The surface this antibody Fv covered on inorganic diphosphatase was mostly loops, with a few strand and helix residues alongside. It combined a stretch rich in lysine and histidine, a group of aromatic rings, and acidic side chains interspersed with basic ones.

Target sequence: MENNTSQIDKYATQFIGKEVEIKIDRPLHSKHPKHGFVYEVNYGFVPDTKAPDGEEIDAYLLGVDMPVDTYKGKCIAVIHRLNDTDDKLIIVPTSSEDINDEEIKKATYFQEQFFISEIIRKTVE

Starting heavy-chain and light-chain variable domains: VH: QVQLVQSGAEVKKPGSSVKVSCKASGYNFISLGIHWVRQAPGQGLEWMGEIELAFGSIDYNQRFKGRVTITADESTSTAYMELSSLRSEDTAVYYCARDLKEDTPAMAIWGQGTLVTVSS VL: DIVMTQTPLSLSVTPGQPASISCRSSQSLEFEFGESLLHWYLQKPGQSPQLLIYEASNRASGVPDRFSGSGSGTDFTLKISRVEAEDVGVYYCMQSLESPLTFGQGTKLEIK

A model of the two together, with the target as the first chain:
């Protein structure tokens, strides 16, 4: 019975299908301040939200090929890291809503390669 | 809900070693760095080093010149700091602290501190 | 090592009055895109340090809005718009641009 219980927390998946405004604090081509790897997409957070760890919900912005400060796009997926409360939204322009899971994996590999994660496409309940 | 809970106070002789533990809960232990910071009585804060398991990295303050060893046990979500060749000036409160976020190296969550007293 | 210098080292403030603490670094703390890897901590008597401000100007979760941070390059300021009794303790700035991470000497805030 409990074997089919989803590990997916609703706090991030509730955004799937919605328009979301994000603030970019790690622009495309910037370096990670500790580990030095380069951000291959714009990366940021959703202002005024609260993940279970008490911080704002993180987001990847795919499909934008220049660094930006803010962006309003559509959440098409969530990256869920196993055994973690640090889910990431996948935000895209309306012209890029057809980005598939393999493209998401490739675009986020620069950071996600250090973690075990899965892509979630459907809102939990 | 995120917590760092440290081992209890210790009294040590000069020349010996101390190993302080820091048990983490409420988040994925490998995903964020754990720092060690000490504070001698009446003094300021001194960074000793950091471990971050996801990146396989350990970084030390060279002031301690090989006397500090930082380790972690993923299966128990516990970080350790061992300071060897103790001297009286190593008497201090030792803190562990976790980064705020993966891309923000600001120590946001702190343990309660462990007093280590080194006396003859 | 980056040297962090705080002024003043001690403050005595009447409740309800503002306070201002300065932190100067021996080199620029600017990282890419204009952000500064400078953070402020408060250590209340008998407690562990707590994060107040990260990256120069961002308040940590749960920190009252009477606390604000500003500055760039080598010069940074923490302001408390109206000091309350619970604000007593020692304030530290800290840089995370380069290893080793280094703190300022601390500024002790007291109520007079």
């Amino acid at each position: 019975m409990e074997n089919n219980t989803s590990q997916i927390d609703k706090y991030a998946t509730q955004f799937i299908g919605k328009e979301v405004e994000i603030k970019i604090d790690r622009p495309l081509h910037s370096k990670h301040p500790k580990h030095g790897f380069v951000y291959e997409v714009n990366y940021g957070f959703v202002p005024d939200t609260k993940a279970p760890d008490g911080e704002e919900i993180d987001a990847y912005l795919l499909g934008v090929d220049m660094p930006v400060d803010t962006y309003k796009g559509k959440c098409i997926a969530v990256i869920h890291r196993l055994n973690d409360t640090d889910d990431k939204l996948i935000i895209v322009p309306t012209s890029s809503e057809d980005i598939n899971d393999e493209e998401i994996k490739k675009a986020t590999y620069f950071q996600e390669q250090f973690f075990i994660s899965e892509i979630i496409r459907k809102t939990v309940e | 809900q995120v917590q760092l809970v440290q081992s209890g106070a210790e009294v040590k002789k000069p020349g010996s070693s101390v190993k302080v533990s820091c048990k983490a809960s409420g988040y994925n232990f490998i995903s964020l760095g754990i720092h060690w910071v000490r504070q001698a009585p009446g003094q300021g804060l001194e960074w000793m080093g950091e471990i971050e398991l996801a990146f396989g990295s350990i970084d030390y303050n060279q002031r301690f010149k090989g006397r500090v060893t930082i380790t972690a046990d993923e299966s128990t979500s516990t970080a350790y700091m061992e300071l060897s060749s103790l001297r009286s000036e190593d008497t201090a409160v030792y803190y562990c602290a976790r980064d705020l976020k993966e891309d923000t190296p600001a120590m946001a969550i702190w343990g309660q501190g462990t007093l280590v007293t080194v006396s003859s | 090592d980056i040297v962090m210098t705080q002024t003043p080292l001690s403050l005595s403030v009447t409740p309800g009055q503002p306070a201002s603490i300065s932190c100067r670094s021996s080199q620029s703390l600017e990282f890419e895109f204009g952000e500064s890897l400078l953070h402020w901590y408060l250590q209340k008597p008998g407690q562990s340090p707590q994060l107040l401000i990260y990256e120069a100007s961002n308040r940590a979760s749960g920190v009252p809005d009477r606390f604000s941070g500003s500055g760039s390059g080598t010069d940074f300021t923490l302001k408390i718009s109206r000091v309350e009794a619970e604000d007593v303790g020692v304030y530290y700035c800290m840089q995370s641009l380069e290893s080793p991470l280094t703190f300022g000497q601390g500024t002790k805030l007291e109520i007079k």

Nothing here was measured; every structure and outcome is a computed prediction. Numbering runs sequentially along each chain, without an antibody numbering scheme. Each variant was compared with the working design, meaning the best one up to that point.

## Variant 1: heavy-chain 50 and 101

With tryptophan in place of heavy-chain Glu50 and asparagine in place of heavy-chain Lys101, the Fv was predicted to bind worse. The glutamate had formed a salt bridge with target Lys34, and the lysine with target Asp58. The variant could not be placed reliably, so lost charge pairing is only a plausible explanation, and neither substitution could be singled out. Both were dropped.

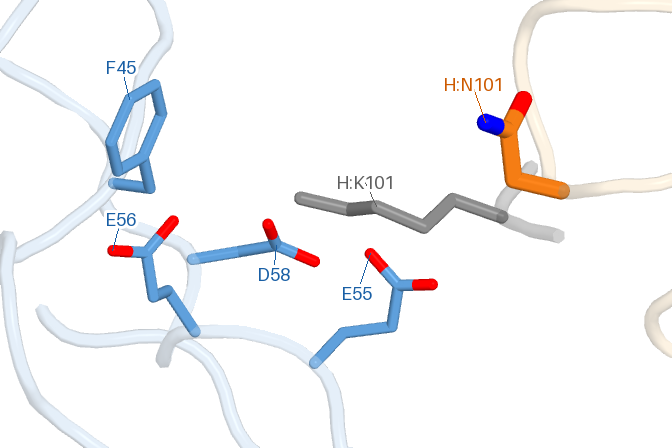
Asparagine (orange) in place of heavy-chain Lys101 (gray), with target Phe45, Glu55, Glu56 and Asp58 in blue. The close-ups each come from a single predicted structure, whose polar contacts are dashed; the text goes by what most predictions agree on, which may be fewer bonds.

## Variant 2: heavy-chain 55

Given tyrosine in place of heavy-chain Phe55, the modelled complex was about as stable as before. The ring still lay against target His35, Phe37 and Phe114 and now reached Phe115, while heavy-chain Glu102 lost its hydrogen bond to target Tyr43. Gain and loss may have cancelled, and the working design stayed unchanged.

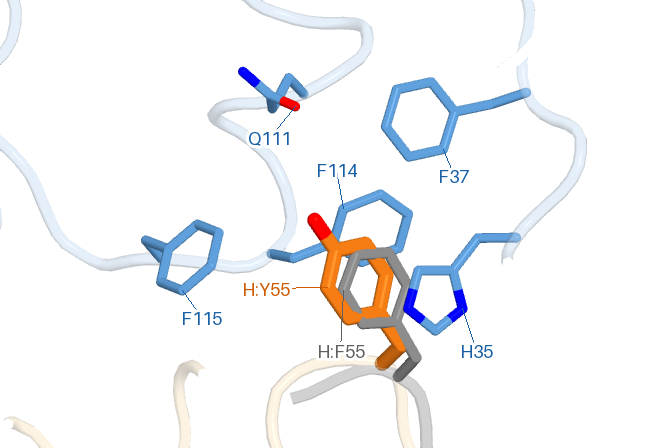
Tyrosine in place of heavy-chain Phe55, with target His35, Phe37, Phe114 and Phe115.

## Variant 3: heavy-chain 33

For threonine in place of heavy-chain Gly33, predicted binding held steady. Glycine had only grazed target Lys34, whereas threonine hydrogen-bonded to it. That lysine already had acidic partners in the Fv, so another polar contact perhaps added little. Threonine was not kept.

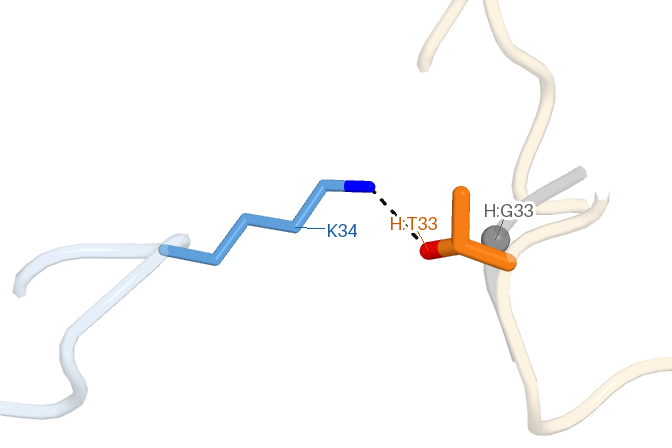
Threonine in place of heavy-chain Gly33, with target Lys34.

## Variant 4: heavy-chain 55 and light-chain 33

The variant with methionine in place of heavy-chain Phe55 and tryptophan in place of light-chain Phe33 was expected to bind about as strongly. Methionine covered target His35, Phe37 and Phe114, as the ring had. Tryptophan stayed against target Ser30 and extended to Pro67. Both exchanges preserved hydrophobic character, which may explain the tie, and neither was carried forward.

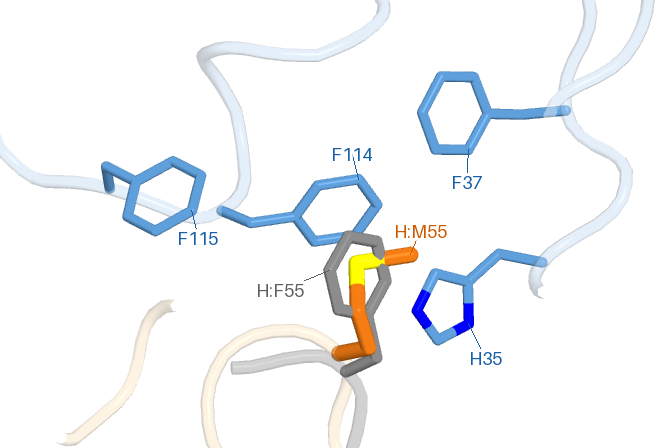
Methionine in place of heavy-chain Phe55, with target His35, Phe37, Phe114 and Phe115.

## Variant 5: heavy-chain 52 and light-chain 32

Valine went in place of heavy-chain Glu52 and serine in place of light-chain Glu32; predicted affinity increased. The heavy-chain glutamate had made a salt bridge to target Lys34 and a hydrogen bond to His35, whereas valine simply rested against that histidine. Serine gave up contact with target Ser30 but preserved the packing and backbone hydrogen bond at target Lys31.

In CDR-H1, heavy-chain Tyr27 gained contact with target Thr85, and heavy-chain Ile30 with target Asn83 and Phe115, while heavy-chain Asn28 left target Asp84. Burying a carboxylate means stripping away its water, and these glutamates may not have repaid that cost. Their separate effects were unknown, and both substitutions entered the working design.

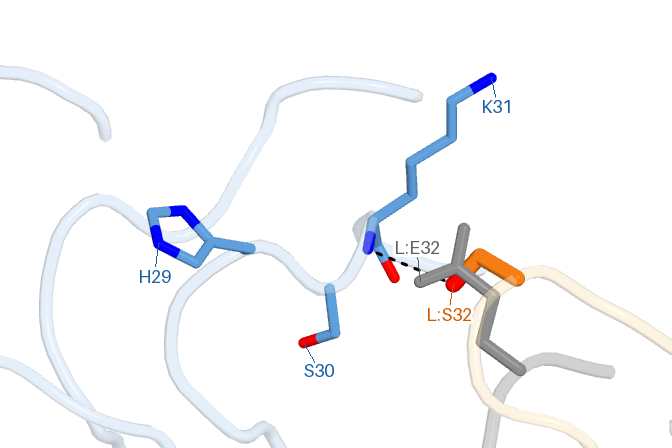
Serine in place of light-chain Glu32, with target His29, Ser30 and Lys31.

## Variant 6: heavy-chain 32 and 102

My read on isoleucine in place of heavy-chain Leu32 and glutamine in place of heavy-chain Glu102 was a predicted loss in affinity. Neither leucine nor isoleucine made lasting contact with the target. Glutamine retained the backbone hydrogen bond to target His32 and bonded to Gln111, but forfeited the salt bridges to target Arg81 and Lys88. Leaving those basic residues unpaired seemed the likelier cause. Neither substitution was kept.

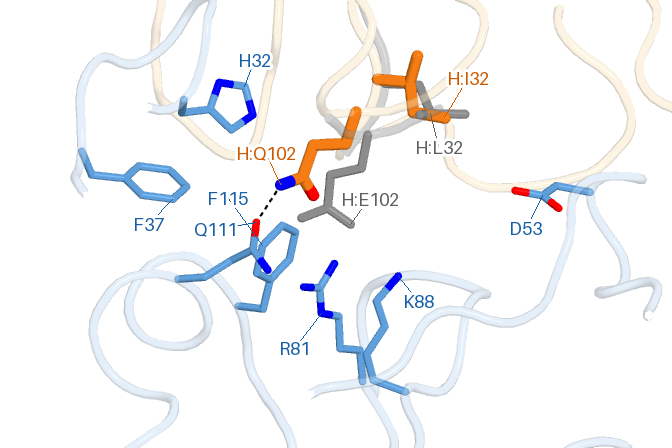
Glutamine in place of heavy-chain Glu102 and isoleucine in place of heavy-chain Leu32, with target His32, Asp53, Arg81, Lys88 and Gln111.

## Variant 7: heavy-chain 55

With tyrosine in place of heavy-chain Phe55, now in the updated working design, the Fv was predicted to bind better. Tyrosine again added target Phe115 to the contacts with His35, Phe37 and Phe114. Unlike in variant 2, nothing was lost elsewhere, the bond from heavy-chain Glu102 to target Tyr43 being already absent. That may be why the same substitution fared differently. Tyrosine was carried forward.

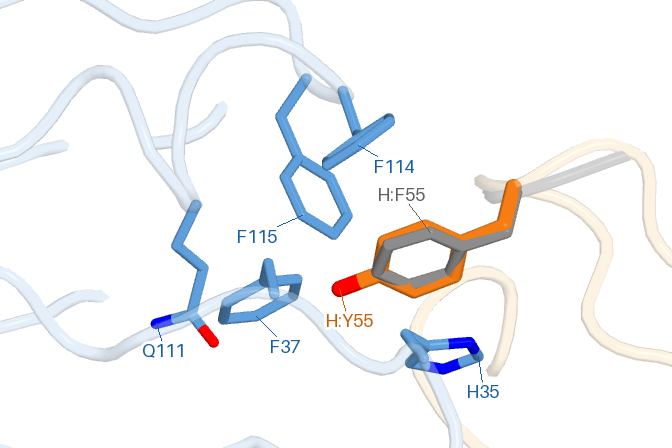
Tyrosine in place of heavy-chain Phe55, with target His35, Phe37, Gln111, Phe114 and Phe115.

## Variant 8: heavy-chain 54

Given methionine in place of heavy-chain Ala54, the modelled complex was far less stable. Alanine's methyl group had sat directly against target Phe115. No dependable structure emerged for the variant, though I suspect the longer side chain had no room. Alanine stayed.

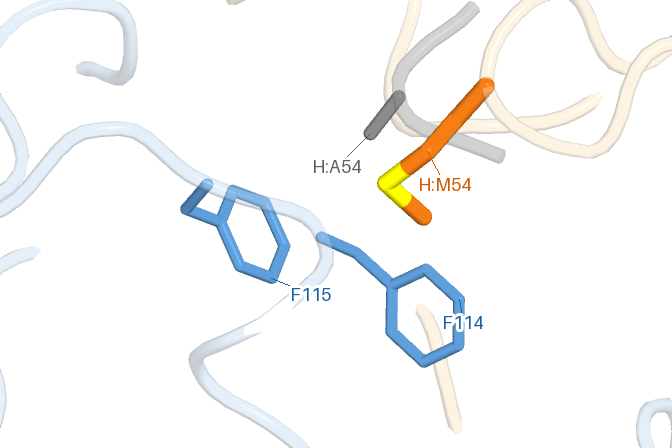
Methionine in place of heavy-chain Ala54, with target Phe114 and Phe115.

## Variant 9: heavy-chain 27 and 32

For arginine in place of heavy-chain Tyr27 and isoleucine in place of heavy-chain Leu32, predicted binding was lower. Arginine lay against target Pro52 and Thr85 as tyrosine had, and isoleucine, like leucine, only brushed target Asp53. Heavy-chain Asn28 even gained contact with target Asp86, so the contacts did not explain the loss. Isoleucine had also featured in variant 6 but was never tested alone. Both substitutions were discarded.

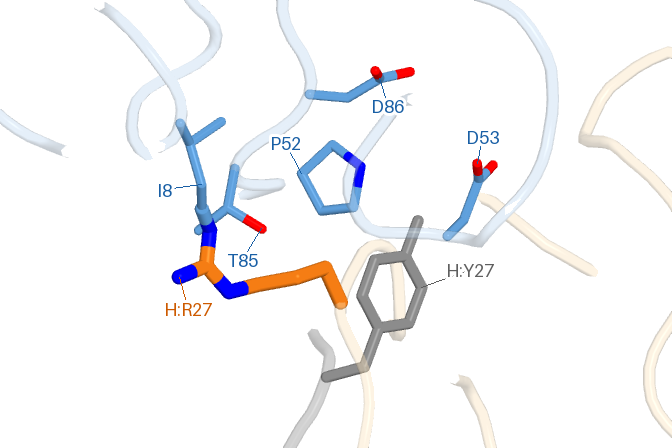
Arginine in place of heavy-chain Tyr27, with target Pro52, Asp53, Thr85 and Asp86.

## Variant 10: heavy-chain 31 and 55

The variant with glutamate in place of heavy-chain Ser31 and arginine in place of heavy-chain Tyr55 was expected to bind far less strongly. Serine had hydrogen-bonded to target Asp84. Glutamate formed salt bridges with target Arg81 and Lys88, but brought its charge close to target Asp84 and Asp86. Arginine kept tyrosine's contacts except target Phe115.

Heavy-chain Tyr27 also lost its packing against target Thr85, as did heavy-chain Ile30 against target Asn83 and Asp84. Repulsion from the acidic loop, a charge on the aromatic patch, or both could have been responsible. The pair was dropped.

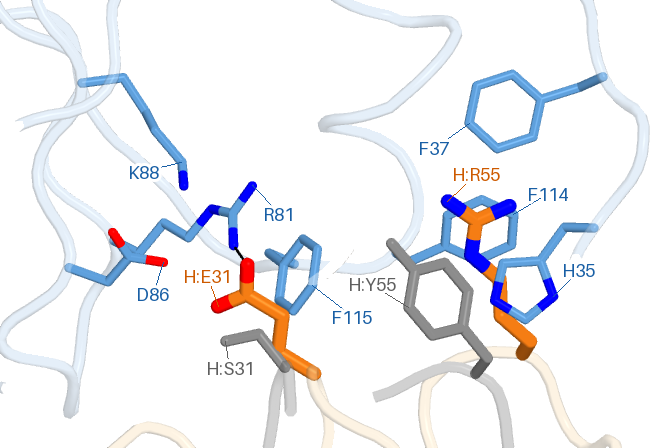
Arginine in place of heavy-chain Tyr55 and glutamate in place of heavy-chain Ser31, with target His35, Phe37, Arg81, Asp86, Lys88 and Phe114.

## Variant 11: heavy-chain 31 and 104

Tryptophan went in place of heavy-chain Ser31 and glutamate in place of heavy-chain Thr104; computed affinity fell steeply. Serine had contacted target Asp84 and Phe115, while threonine had scarcely reached target Arg26. The new arrangement was too uncertain to interpret. Crowding by the indole was a reasonable guess, but the added charge could not be excluded. Neither was retained.

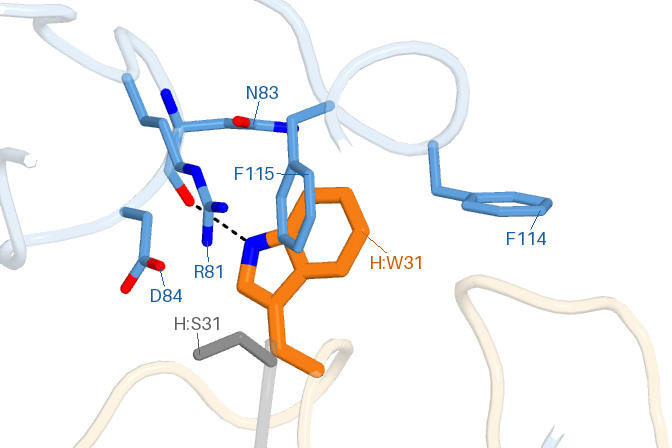
Tryptophan in place of heavy-chain Ser31, with target Arg81, Asn83, Asp84 and Phe115.

## Variant 12: heavy-chain 31 and 101

I read isoleucine in place of heavy-chain Ser31, with tyrosine in place of heavy-chain Lys101, as a large predicted loss in affinity. Isoleucine lacked a hydroxyl for target Asp84, and tyrosine could not replace lysine's salt bridges, by then made with target Asp25 and Asp58. Without a trustworthy model of the complex, either explanation remained an inference. The working design stood.

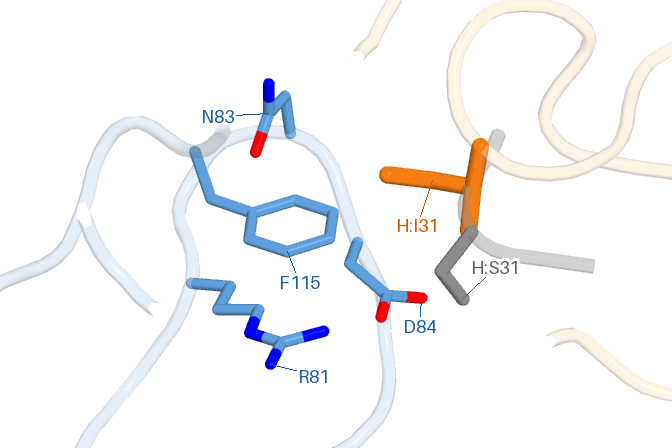
Isoleucine in place of heavy-chain Ser31, with target Arg81, Asn83, Asp84 and Phe115.

## Variant 13: heavy-chain 103 and light-chain 35

With serine in place of heavy-chain Asp103 and leucine in place of light-chain Glu35, the Fv was predicted to bind better. Both acids had paired with target Arg26, but the aspartate had also sat near target Asp25. Serine kept the backbone hydrogen bond to that arginine and settled against target Tyr43, while leucine met target Pro33.

Heavy-chain Pro105 gained contact with target Lys34, and light-chain Phe33 with target His29. Meanwhile, heavy-chain Tyr55 lost target Phe115, and heavy-chain Lys101 lost its bridge to target Asp58. Reduced repulsion and new packing plausibly outweighed the losses, especially as light-chain Glu55 still paired with target Arg26. Both substitutions joined the working design.

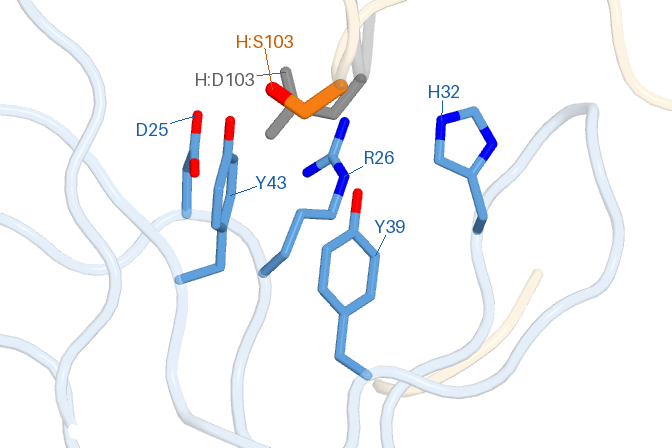
Serine in place of heavy-chain Asp103, with target Asp25, Arg26 and Tyr43.

## Variant 14: heavy-chain 28 and light-chain 101

Given threonine in place of heavy-chain Asn28 and arginine in place of light-chain Leu101, the modelled complex was about equally stable. Threonine preserved part of the backbone hydrogen bonding to target Thr85. Arginine just skimmed target Lys34, where leucine had made no lasting contact, and heavy-chain Ser103 lost its packing against target Tyr43. Both substituted side chains seemed peripheral, and neither was adopted.

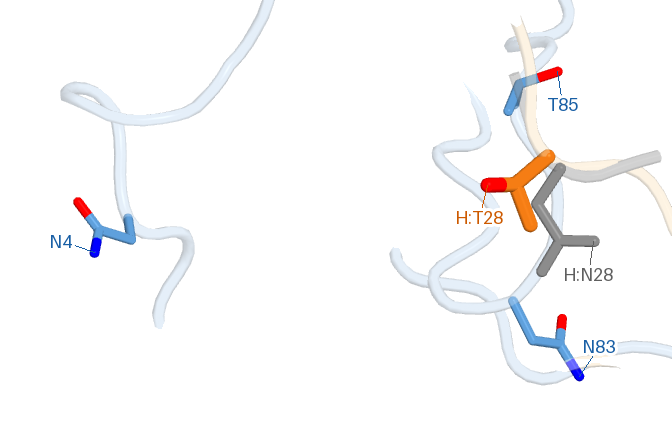
Threonine in place of heavy-chain Asn28, with target Asn4, Asn83 and Thr85.

## Variant 15: heavy-chain 28 and light-chain 30

For threonine in place of heavy-chain Asn28 and valine in place of light-chain Glu30, predicted binding was essentially unchanged. This time threonine lost the hydrogen bonding and only lightly touched target Asp84 and Thr85, suggesting that those bonds contributed little. Neither glutamate nor valine engaged the target consistently. The pair was left out.

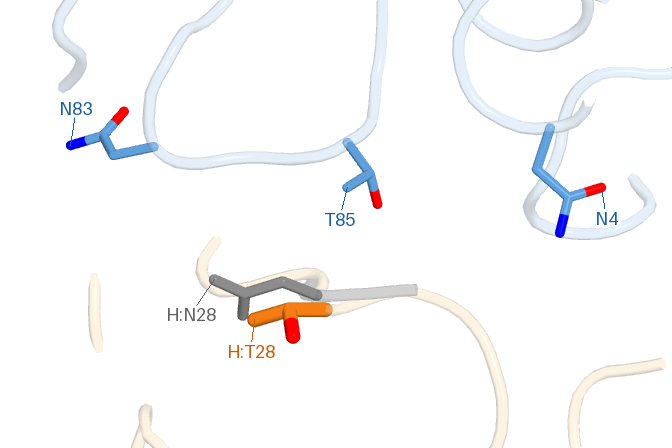
Threonine in place of heavy-chain Asn28, with target Asn4, Asn83 and Thr85.

## Variant 16: heavy-chain 31 and 101

The variant with phenylalanine in place of heavy-chain Ser31 and asparagine in place of heavy-chain Lys101 was expected to bind much more weakly. Phenylalanine lay against target Asp84 and Phe115 without serine's hydrogen bond. Asparagine lost the salt bridge to target Asp25 and hardly reached target Glu55. Heavy-chain Ile30 also came away from target Asn83 and Phe115, and heavy-chain Ser103 from target Tyr43. Depriving the target's acids of their partners probably mattered, though the blame could not be apportioned. Both substitutions were dropped.

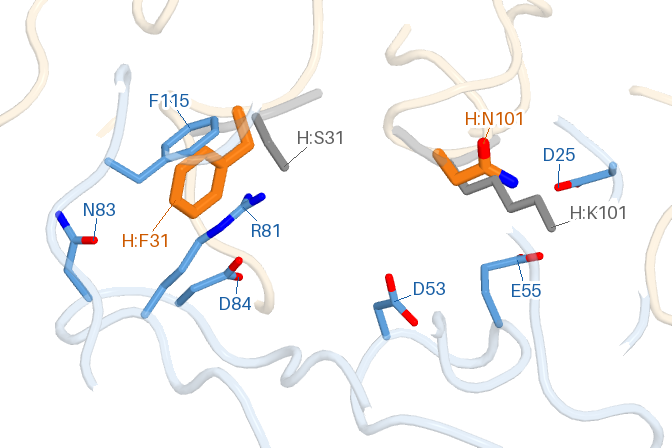
Phenylalanine in place of heavy-chain Ser31 and asparagine in place of heavy-chain Lys101, with target Asp25, Glu55, Asp84 and Phe115.

## Variant 17: heavy-chain 30

Tyrosine went in place of heavy-chain Ile30; predicted affinity roughly matched the working design. The ring retained contact with target Asn83 and Phe115 but lost the packing and backbone hydrogen bond at target Asp84. Heavy-chain Tyr27 gained contact with target Asp53, perhaps compensating. Isoleucine stayed.

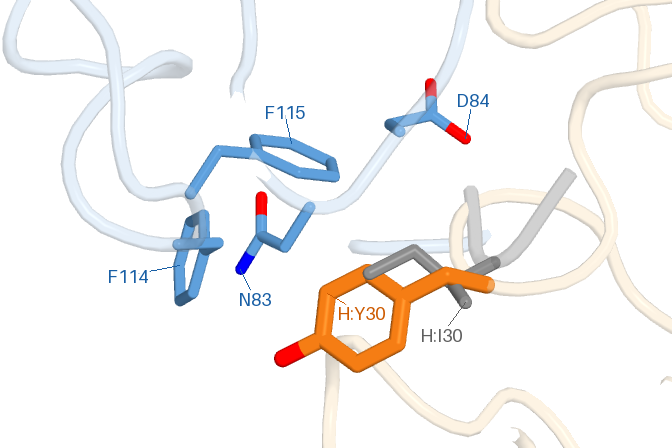
Tyrosine in place of heavy-chain Ile30, with target Asn83, Asp84, Phe114 and Phe115.

## The final design and what the predictions favored

The best design overall was variant 13: VH: QVQLVQSGAEVKKPGSSVKVSCKASGYNFISLGIHWVRQAPGQGLEWMGEIVLAYGSIDYNQRFKGRVTITADESTSTAYMELSSLRSEDTAVYYCARDLKESTPAMAIWGQGTLVTVSS VL: DIVMTQTPLSLSVTPGQPASISCRSSQSLEFSFGLSLLHWYLQKPGQSPQLLIYEASNRASGVPDRFSGSGSGTDFTLKISRVEAEDVGVYYCMQSLESPLTFGQGTKLEIK

It differed from the start by heavy-chain Val52, Tyr55 and Ser103 and light-chain Ser32 and Leu35. It was predicted to bind far better than the starting Fv, and its interface was modelled with confidence.

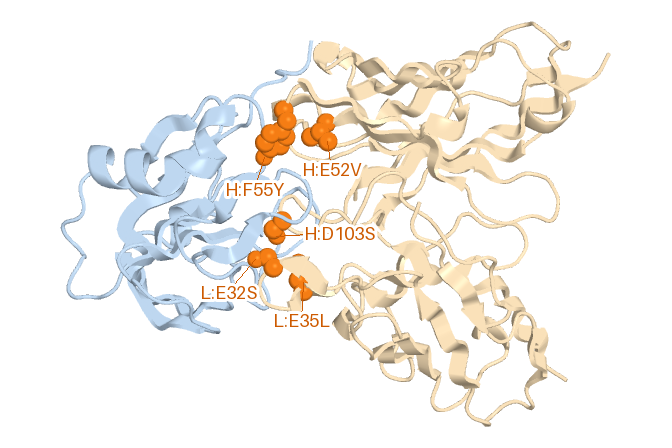
The whole final complex, with the target pale blue, the Fv pale orange and the side chains that differ from the start as orange spheres.

The predictions favored keeping well-matched charges in CDR-H3: glutamate at heavy-chain 102 for target Arg81 and Lys88, and lysine at heavy-chain 101 for the acids around target Asp25. Heavy-chain Glu50 and Asp99 also remained paired with target Lys34, and light-chain Glu55 with target Arg26. Beyond these, neutral residues were preferred to further acids, with small polar side chains at heavy-chain 103 and light-chain 32, and aliphatic ones at heavy-chain 52 and light-chain 35, against target His35 and Pro33. These preferences all came from paired substitutions.

At the target's aromatic patch, the models favored a small residue at heavy-chain 54 and an uncharged packing residue at heavy-chain 55, where tyrosine's advantage depended on its background. Heavy-chain 31 fared best as serine, bonded to target Asp84, although its replacements were never tested alone. Light-chain Phe31 and Phe33 provided aromatic cover around target residues 29 to 33, while heavy-chain 28, 30 and 33 tolerated the substitutions tried.

The predictions argued against bulk at heavy-chain 31 or 54, against removing the charges at heavy-chain 101 or 102, and against gaining a salt bridge by placing an acid beside the target's own aspartates.